Designing a minibinder for RNA 2',3'-cyclic phosphodiesterase

The target is RNA 2',3'-cyclic phosphodiesterase from unclassified Bacteroidota.

Target sequence: MRKIFLAIRIPIDPLSEVMIKELHRNFNFMDVRWIEPKYLHMTLKFFGPTNEKRIHKISESLQELFNDQKSIELTISKLAMFGSRGAPKVLWLGINEESQMKDFAKSIQENLDKIGLYADRQNFVPHISLGRIIKTNSSSFFQKQMKKYKIIELSSLMINEIVLLESIITNKGVDYKLISSFKLG

Starting binder: HSEEEEIERLLKMLERLKSGSEDSDVARIKLFRRIHRLYKKTTDEEIQKRLVEIAIELIEVSSEKQDKQ

This is the structural model for those sequences.
Amino acid sequence: MRKIFLAIRIPIDPLSEVMIKELHRNFNFMDVRWIEPKYLHMTLKFFGPTNEKRIHKISESLQELFNDQKSIELTISKLAMFGSRGAPKVLWLGINEESQMKDFAKSIQENLDKIGLYADRQNFVPHISLGRIIKTNSSSFFQKQMKKYKIIELSSLMINEIVLLESIITNKGVDYKLISSFKLG
Amino acid sequence: HSEEEEIERLLKMLERLKSGSEDSDVARIKLFRRIHRLYKKTTDEEIQKRLVEIAIELIEVSSEKQDKQ
């Protein structure tokens, strides 16, 4: 059984790298497990533990779905968090195209329903995880920094590929192995 | 106005931050947003490189302040 998920890889241009470095520095008062920039992604569907036969069936179904899919434009536009103000858990980057991405994720699920991969209704929030918050060390300063970066413009991206990835736990954290690539456009 | 005029304005904003005459997190974010706006607008690779250089210097100014707290 392999833990798999469908995602968009987020390429980072030189200017956006500078801004991410700035965010790391401005949040250095906290204990954060930052995701390396090369692993930045937006998850579209999490499948969890999946056997090889099912992985093949998913890949074939998605290839058929994405054959006619045009390239996708995304604009990174905000810094946000999951969790509560008293117990924040994840820092993430949001996009302008939330409605369009929610519709896209819905169409993916509808296609997966056709091969028997039903899912309960989910509240999908398009996001690019930056890191897991281990400890804020100062709740008031955390809130101040979140207000300061509430609205950012980092990148406008043209997405030409969707990927099926495997999550692998290593000594250094989680690694992502490519299973399938779906070219868009 | 031209992209060179905007870069000159960005450099003046950066100089005010470096000298300490403007000491505001808001001013630094505003400067970065203006850098980003021109970066997205321009097709000139040399202008893009100069904008990245300005952003790096802006980050270094911010880092020095944090290291001292």
């Amino acid at each position: 059984m392999r833990k798999i998920f469908l995602a968009i890889r987020i390429p980072i241009d030189p200017l956006s790298e500078v801004m991410i470095k700035e965010l790391h520095r401005n949040f250095n008062f906290m204990d954060v497990r930052w995701i390396e920039p090369k692993y930045l992604h937006m998850t579209l569907k999490f499948f969890g533990p999946t056997n090889e036969k099912r992985i093949h069936k998913i890949s074939e179904s998605l290839q058929e779905l994405f054959n006619d899919q045009k390239s996708i434009e995304l604009t990174i536009s905000k810094l946000a968090m999951f969790g509560s103000r008293g117990a924040p858990k994840v820092l993430w980057l949001g996009i302008n195209e939330e409605s369009q991405m929610k519709d896209f994720a819905k169409s993916i699920q509808e296609n997966l329903d056709k091969i028997g991969l039903y899912a309960d209704r989910q509240n999908f929030v398009p996001h690019i995880s930056l890191g897991r918050i281990i400890k804020t060390n100062s709740s008031s300063f955390f809130q101040k920094q979140m207000k300061k970066y509430k609205i950012i413009e980092l990148s406008s991206l043209m997405i030409n590929e969707i990927v099926l990835l495997e999550s692998i736990i290593t000594n250094k954290g989680v690694d992502y192995k490519l299973i399938s690539s779906f070219k868009l456009g | 106005h031209s992209e060179e005029e905007e870069i000159e304005r960005l450099l003046k904003m950066l100089e005010r931050l470096k000298s300490g005459s403007e000491d505001s997190d808001v001013a630094r974010i505003k400067l970065f947003r203006r850098i980003h706006r021109l970066y997205k607008k321009t097709t000139d690779e040399e202008i893009q490189k100069r904008l990245v250089e300005i952003a790096i210097e802006l980050i270094e100014v911010s880092s020095e302040k944090q290291d001292k707290q």

Every structure and binding effect described here is a computational prediction, not a measurement.

The first candidate, Asp67Ala in helix 3 of the binder, is predicted to be neutral. Neither it nor the starting design has a reliable placement on the target, so there are no contacts to interpret. The starting design remains the baseline.

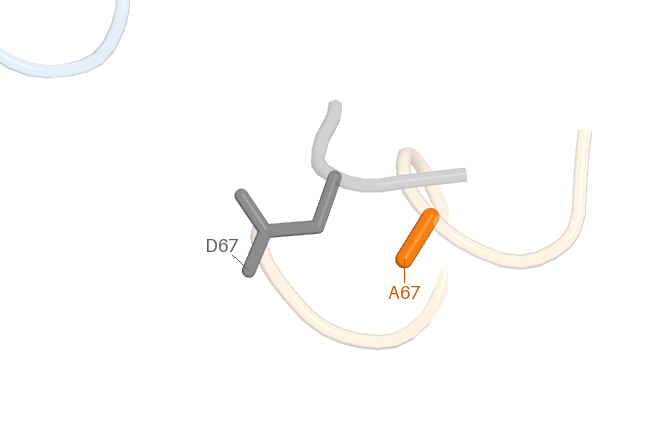
Asp67Ala, with no target residue near enough to draw; close-ups show the old side chain in gray, the new one in orange and target residues in blue. Throughout, dashed lines are the polar contacts of just the one model drawn; some don't hold up in repeat predictions, and the text doesn't count them.

His36Lys, in helix 2, ranks about level with the baseline. A flexible, positive side chain replaces the ring, but the binder's placement stays uncertain and the edit is dropped.

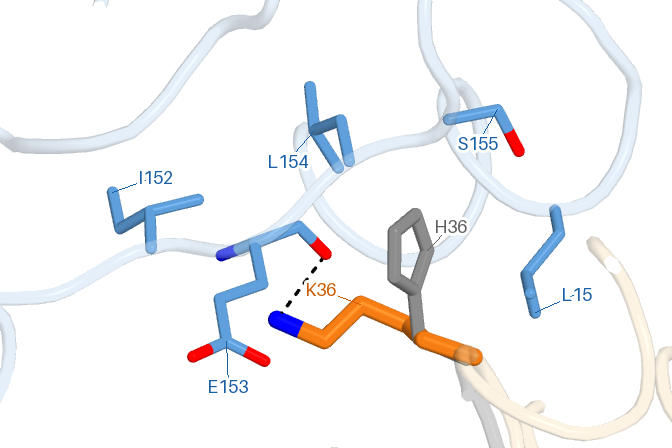
His36Lys with target Leu15 and Ile152 through Ser155.

Asp25Tyr + Arg33Phe ranks lower. Both edits exchange a helix 2 charge for an aromatic ring. Without a dependable pose, the result cannot be traced to any contact.

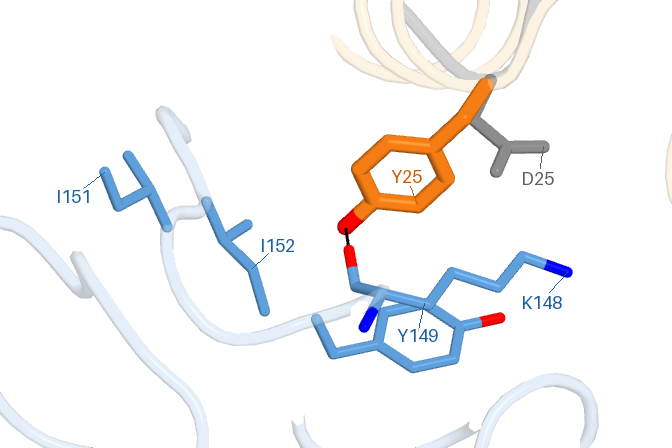
Asp25Tyr with target Lys148, Tyr149, Ile151 and Ile152, the old binder overlaid on the new pose.

Ile59Tyr, in helix 3, makes little predicted difference. The larger side chain leaves the binding mode unresolved, and it is not kept.

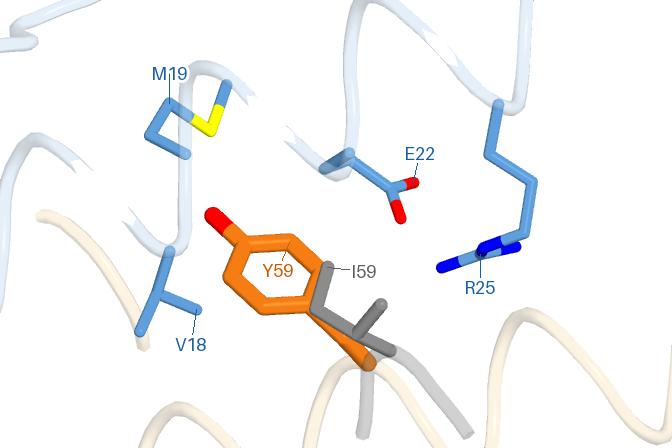
Ile59Tyr with target Val18, Met19, Glu22 and Arg25.

Asp25Leu + Arg33Ala is expected to be a weaker binder. Aliphatic replacements, like the aromatic ones, yield no trustworthy pose. One or both of the original charges may be useful, but paired edits cannot tell us which.

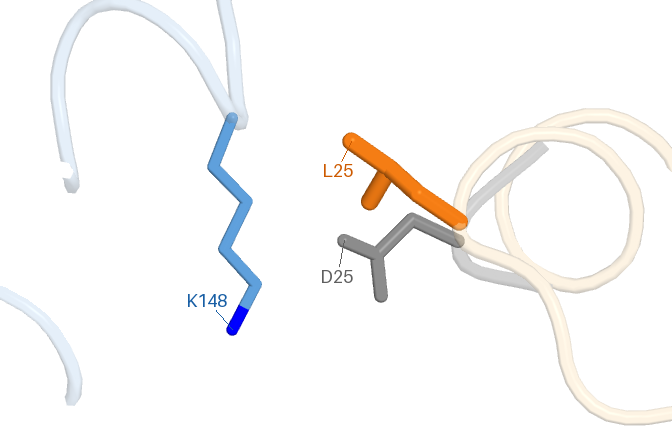
Asp25Leu with target Lys148, the old binder overlaid on the new pose.

Lys40Leu + Ile59Val is predicted to stabilize the complex and becomes the baseline. The binder now has a credible placement. Its Val59, in helix 3, rests against target Val18 and Glu22, while its Leu40, in helix 2, only grazes target Asp13 and Ser156. A compact hydrophobic side chain may fit well beside the target's helix, and removing the lysine's charge may also help. Since the edits arrive together, neither can take the credit alone.

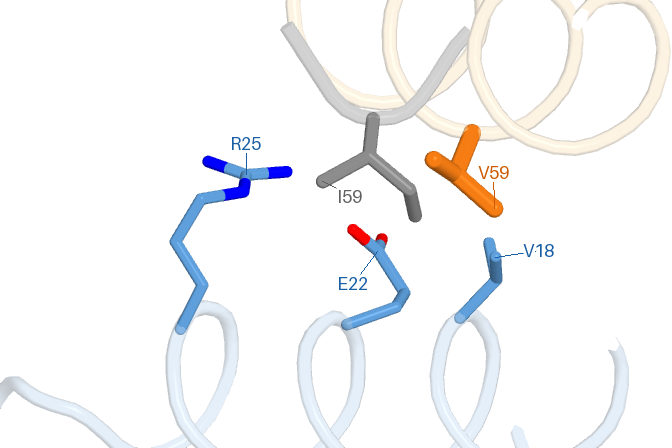
Ile59Val with target Val18, Glu22 and Arg25.

With Arg28Phe, the binder is predicted to bind more tightly. The old arginine in helix 2 sits close to target Lys148, positive charge against positive charge. Phenylalanine instead lies against Lys148 and target Met19, probably relieving repulsion while burying nonpolar surface. Remember that a lysine's long carbon chain can support a ring. Elsewhere, binder Ile29 gains contact with target Tyr149, and binder Ser62 and Gln66 form hydrogen bonds to target Lys148 and Asn26, respectively. The edit is carried forward.

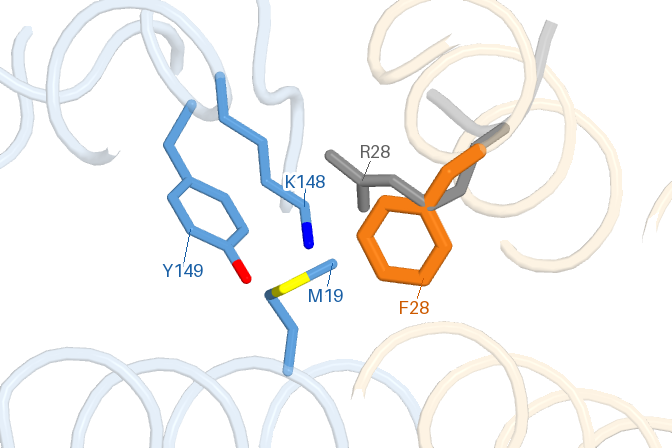
Arg28Phe with target Met19, Lys148 and Tyr149.

Ile29His, one position along, is predicted to be deleterious. The isoleucine nestles against target Tyr149 and Ile151. Histidine still touches Tyr149, but trades the nonpolar contact with Ile151 for hydrogen bonds to the backbone of target Lys148 and Ile151. Those bonds apparently do not repay the loss, perhaps because a polar ring must shed water to enter this spot. Ile29 stays.

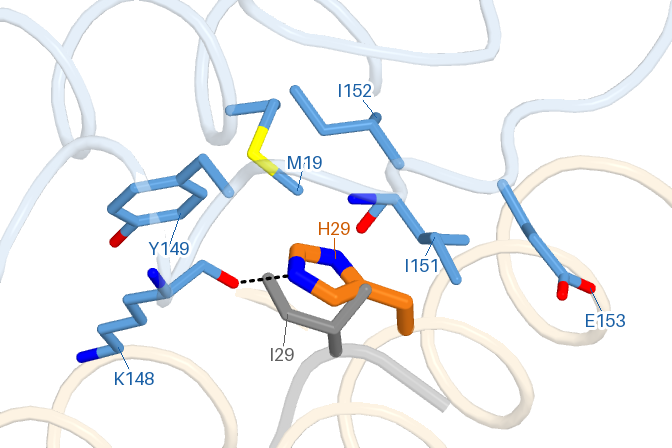
Ile29His with target Met19, Lys148, Tyr149 and Ile151 through Glu153.

Ser63His ranks far higher and joins the baseline. In helix 3, the serine makes a hydrogen bond to target Arg25. Histidine lies along that arginine and hydrogen-bonds to target Glu22 and Asn26. Its ring can both donate and accept hydrogen bonds, which plausibly suits this polar face of the target's helix. The gains also spread: binder Glu60 forms a salt bridge with target Arg25, binder Phe28 reaches target Tyr149, and binder Gln66 meets target Phe141.

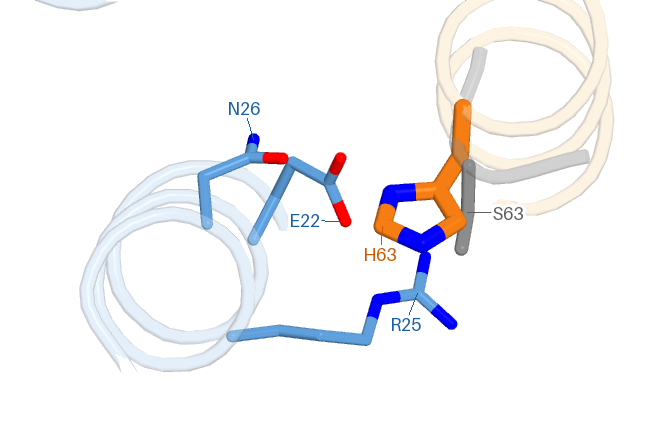
Ser63His with target Glu22, Arg25 and Asn26.

Asp25Tyr + Ile29His is predicted to bind more weakly than this baseline. Binder Tyr25 touches target Lys148, as the aspartate does. Binder His29 contacts target Met19, Tyr149 and Ile152, and again swaps packing against Ile151 for a bond to its backbone. Although binder Arg33 and Gln66 pick up contacts, Phe28 loses target Lys148 and Tyr149, and binder His36 loses its packing against target Leu154. The pair seems to unsettle helix 2, and it is discarded.

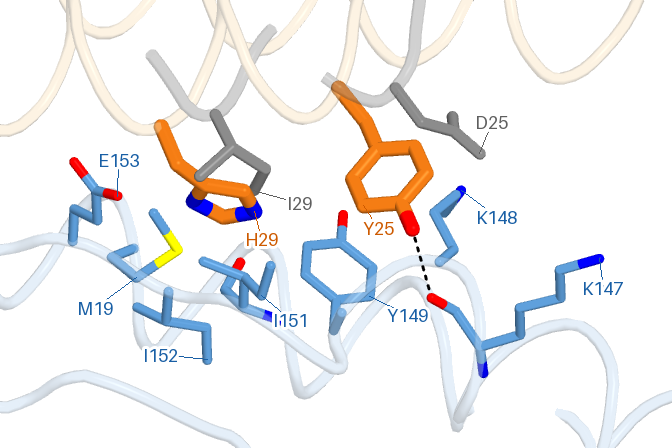
Asp25Tyr + Ile29His with target Met19, Lys147 through Tyr149, and Ile151 through Glu153.

Val26Tyr leaves the ranking essentially unchanged. The valine in helix 2 only brushes target Ile151, whereas tyrosine makes fuller contact with it. The extra contact brings no evident benefit, possibly because it lies at the rim of the interface, so the baseline keeps valine.

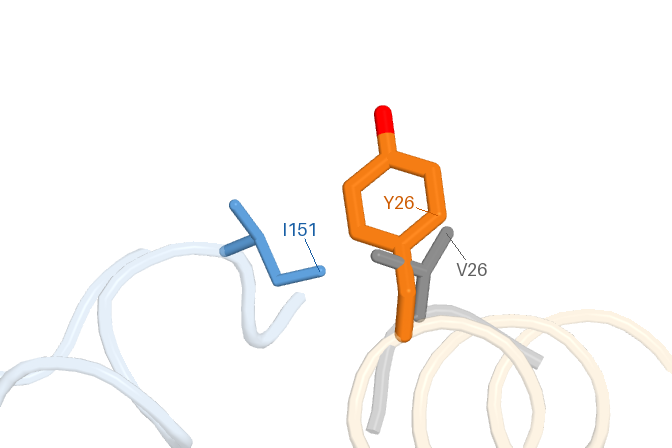
Val26Tyr with target Ile151.

For Arg37Gln, also in helix 2, the predicted effect is neutral. The arginine has only a glancing contact with target Glu153, so there is probably little to lose. The variant gains a backbone hydrogen bond to target Ser155, and binder Val26 settles against target Ile151, but the edit is not adopted.

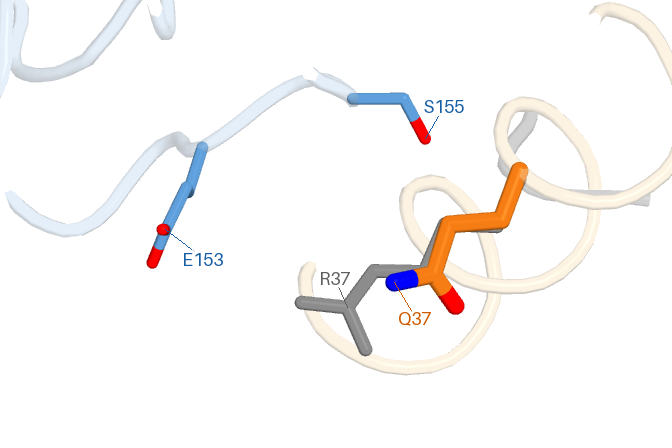
Arg37Gln with target Glu153 and Ser155.

Asp25Tyr on its own is predicted to destabilize the complex. Tyrosine keeps the contact with target Lys148, adds one with Tyr149 and hydrogen-bonds to the backbone of Ile151. Its neighbors, however, pay for this: binder Phe28 loses Lys148 and Tyr149, and binder Ile29 exchanges Tyr149 for target Glu153. The bulky ring may displace better contacts, and it also removes a negative charge near Lys148. Asp25 is retained.

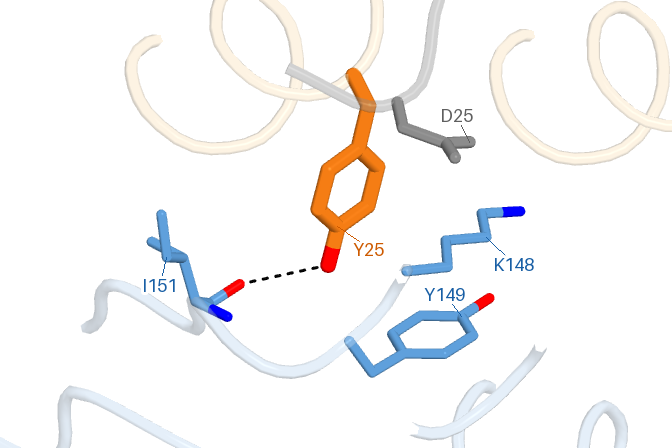
Asp25Tyr with target Lys148, Tyr149 and Ile151.

Ile29His, now tried alone on the baseline containing His63, ranks lower. Histidine again bonds to the backbone of target Lys148 and Ile151, and it touches Tyr149 and Ile152. Meanwhile binder Phe28 parts from Lys148 and Tyr149, and binder Gln66 from target Phe141. Every His29 variant gives up isoleucine's packing against Ile151, suggesting that the site prefers a hydrophobic side chain. The baseline stands.

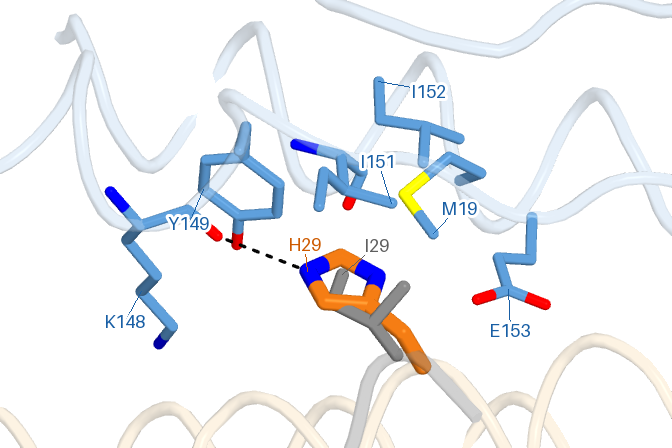
Ile29His with target Met19, Lys148, Tyr149 and Ile151 through Glu153.

Arg33Leu is expected to be a much weaker binder. The arginine in helix 2 both lies against target Glu153 and forms a salt bridge with it, and leucine preserves only the packing. Binder His63 gains contacts with target Glu22 and Arg25, but binder Phe28 loses target Tyr149, and binder Gln66 lets go of target Asn26 and Phe141. The charge pair likely helps hold the whole binder in register, which fits the lower ranking of the earlier pairs containing Arg33Phe and Arg33Ala. Arg33 remains.

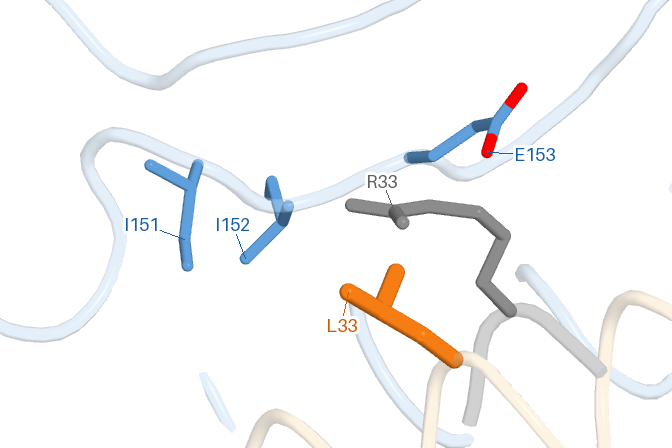
Arg33Leu with target Ile151, Ile152 and Glu153.

His63Gln is predicted to weaken binding and is set aside. Glutamine still leans on target Arg25, but the hydrogen bonds to target Glu22 and Asn26 disappear. Since neither serine nor glutamine makes those bonds, polarity alone seems insufficient. The rigid histidine ring probably presents its nitrogens in a more suitable geometry.

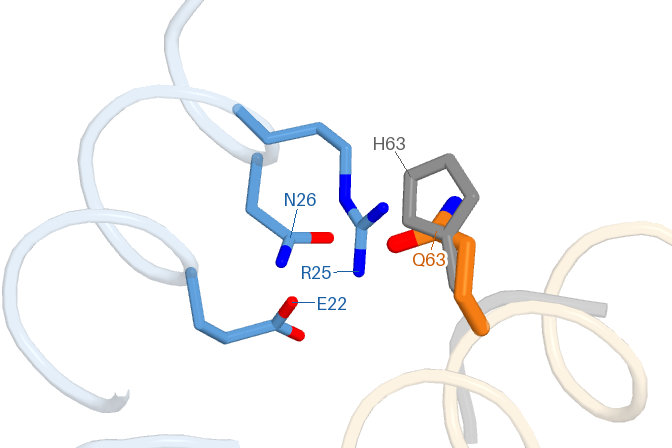
His63Gln with target Glu22, Arg25 and Asn26.

The best design overall carries Arg28Phe + Lys40Leu + Ile59Val + Ser63His. It ranks far above the starting design and has a confidently predicted interface.

Final binder: HSEEEEIERLLKMLERLKSGSEDSDVAFIKLFRRIHRLYLKTTDEEIQKRLVEIAIELVEVSHEKQDKQ

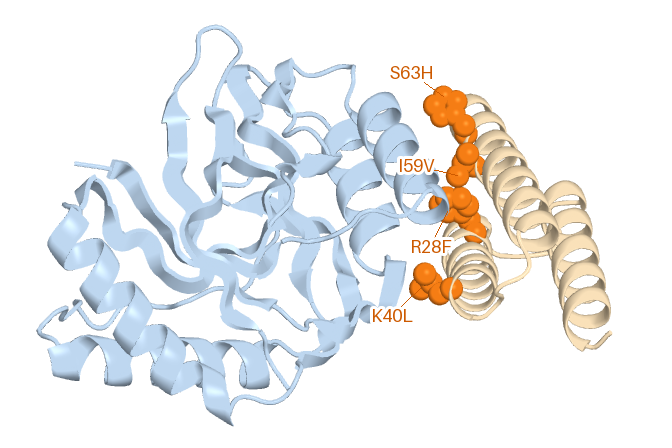
The final complex, with the target in pale blue, the binder in pale orange and side chains that differ from the start as orange spheres.

For this target, the predictions favor a hydrophobic center flanked by well-matched polar groups. On binder helix 2, they favor an aromatic Phe28 against target Met19, Lys148 and Tyr149, an aliphatic Ile29 against Tyr149 and Ile151, and a positive Arg33 paired with Glu153. Small, acidic Asp25 is preferred beside target Lys148. On binder helix 3, they favor His63 spanning target Glu22, Arg25 and Asn26, with support from Glu60, Ser62 and Gln66. Binder Val59 and Leu40 are supported only as a pair. Binder Phe32, Ile35, His36, Tyr39, Val52 and Ala55 surround target Leu15 in the model, although none is varied once the pose is reliable.

The predictions argue against a positive charge at binder position 28, a bulky ring at 25, histidine at 29, losing the charge at 33, and serine or glutamine at 63. The edits tried at 26 and 37 matter little. Above all, they favor keeping neighboring contacts intact over adding new ones at the edited residue.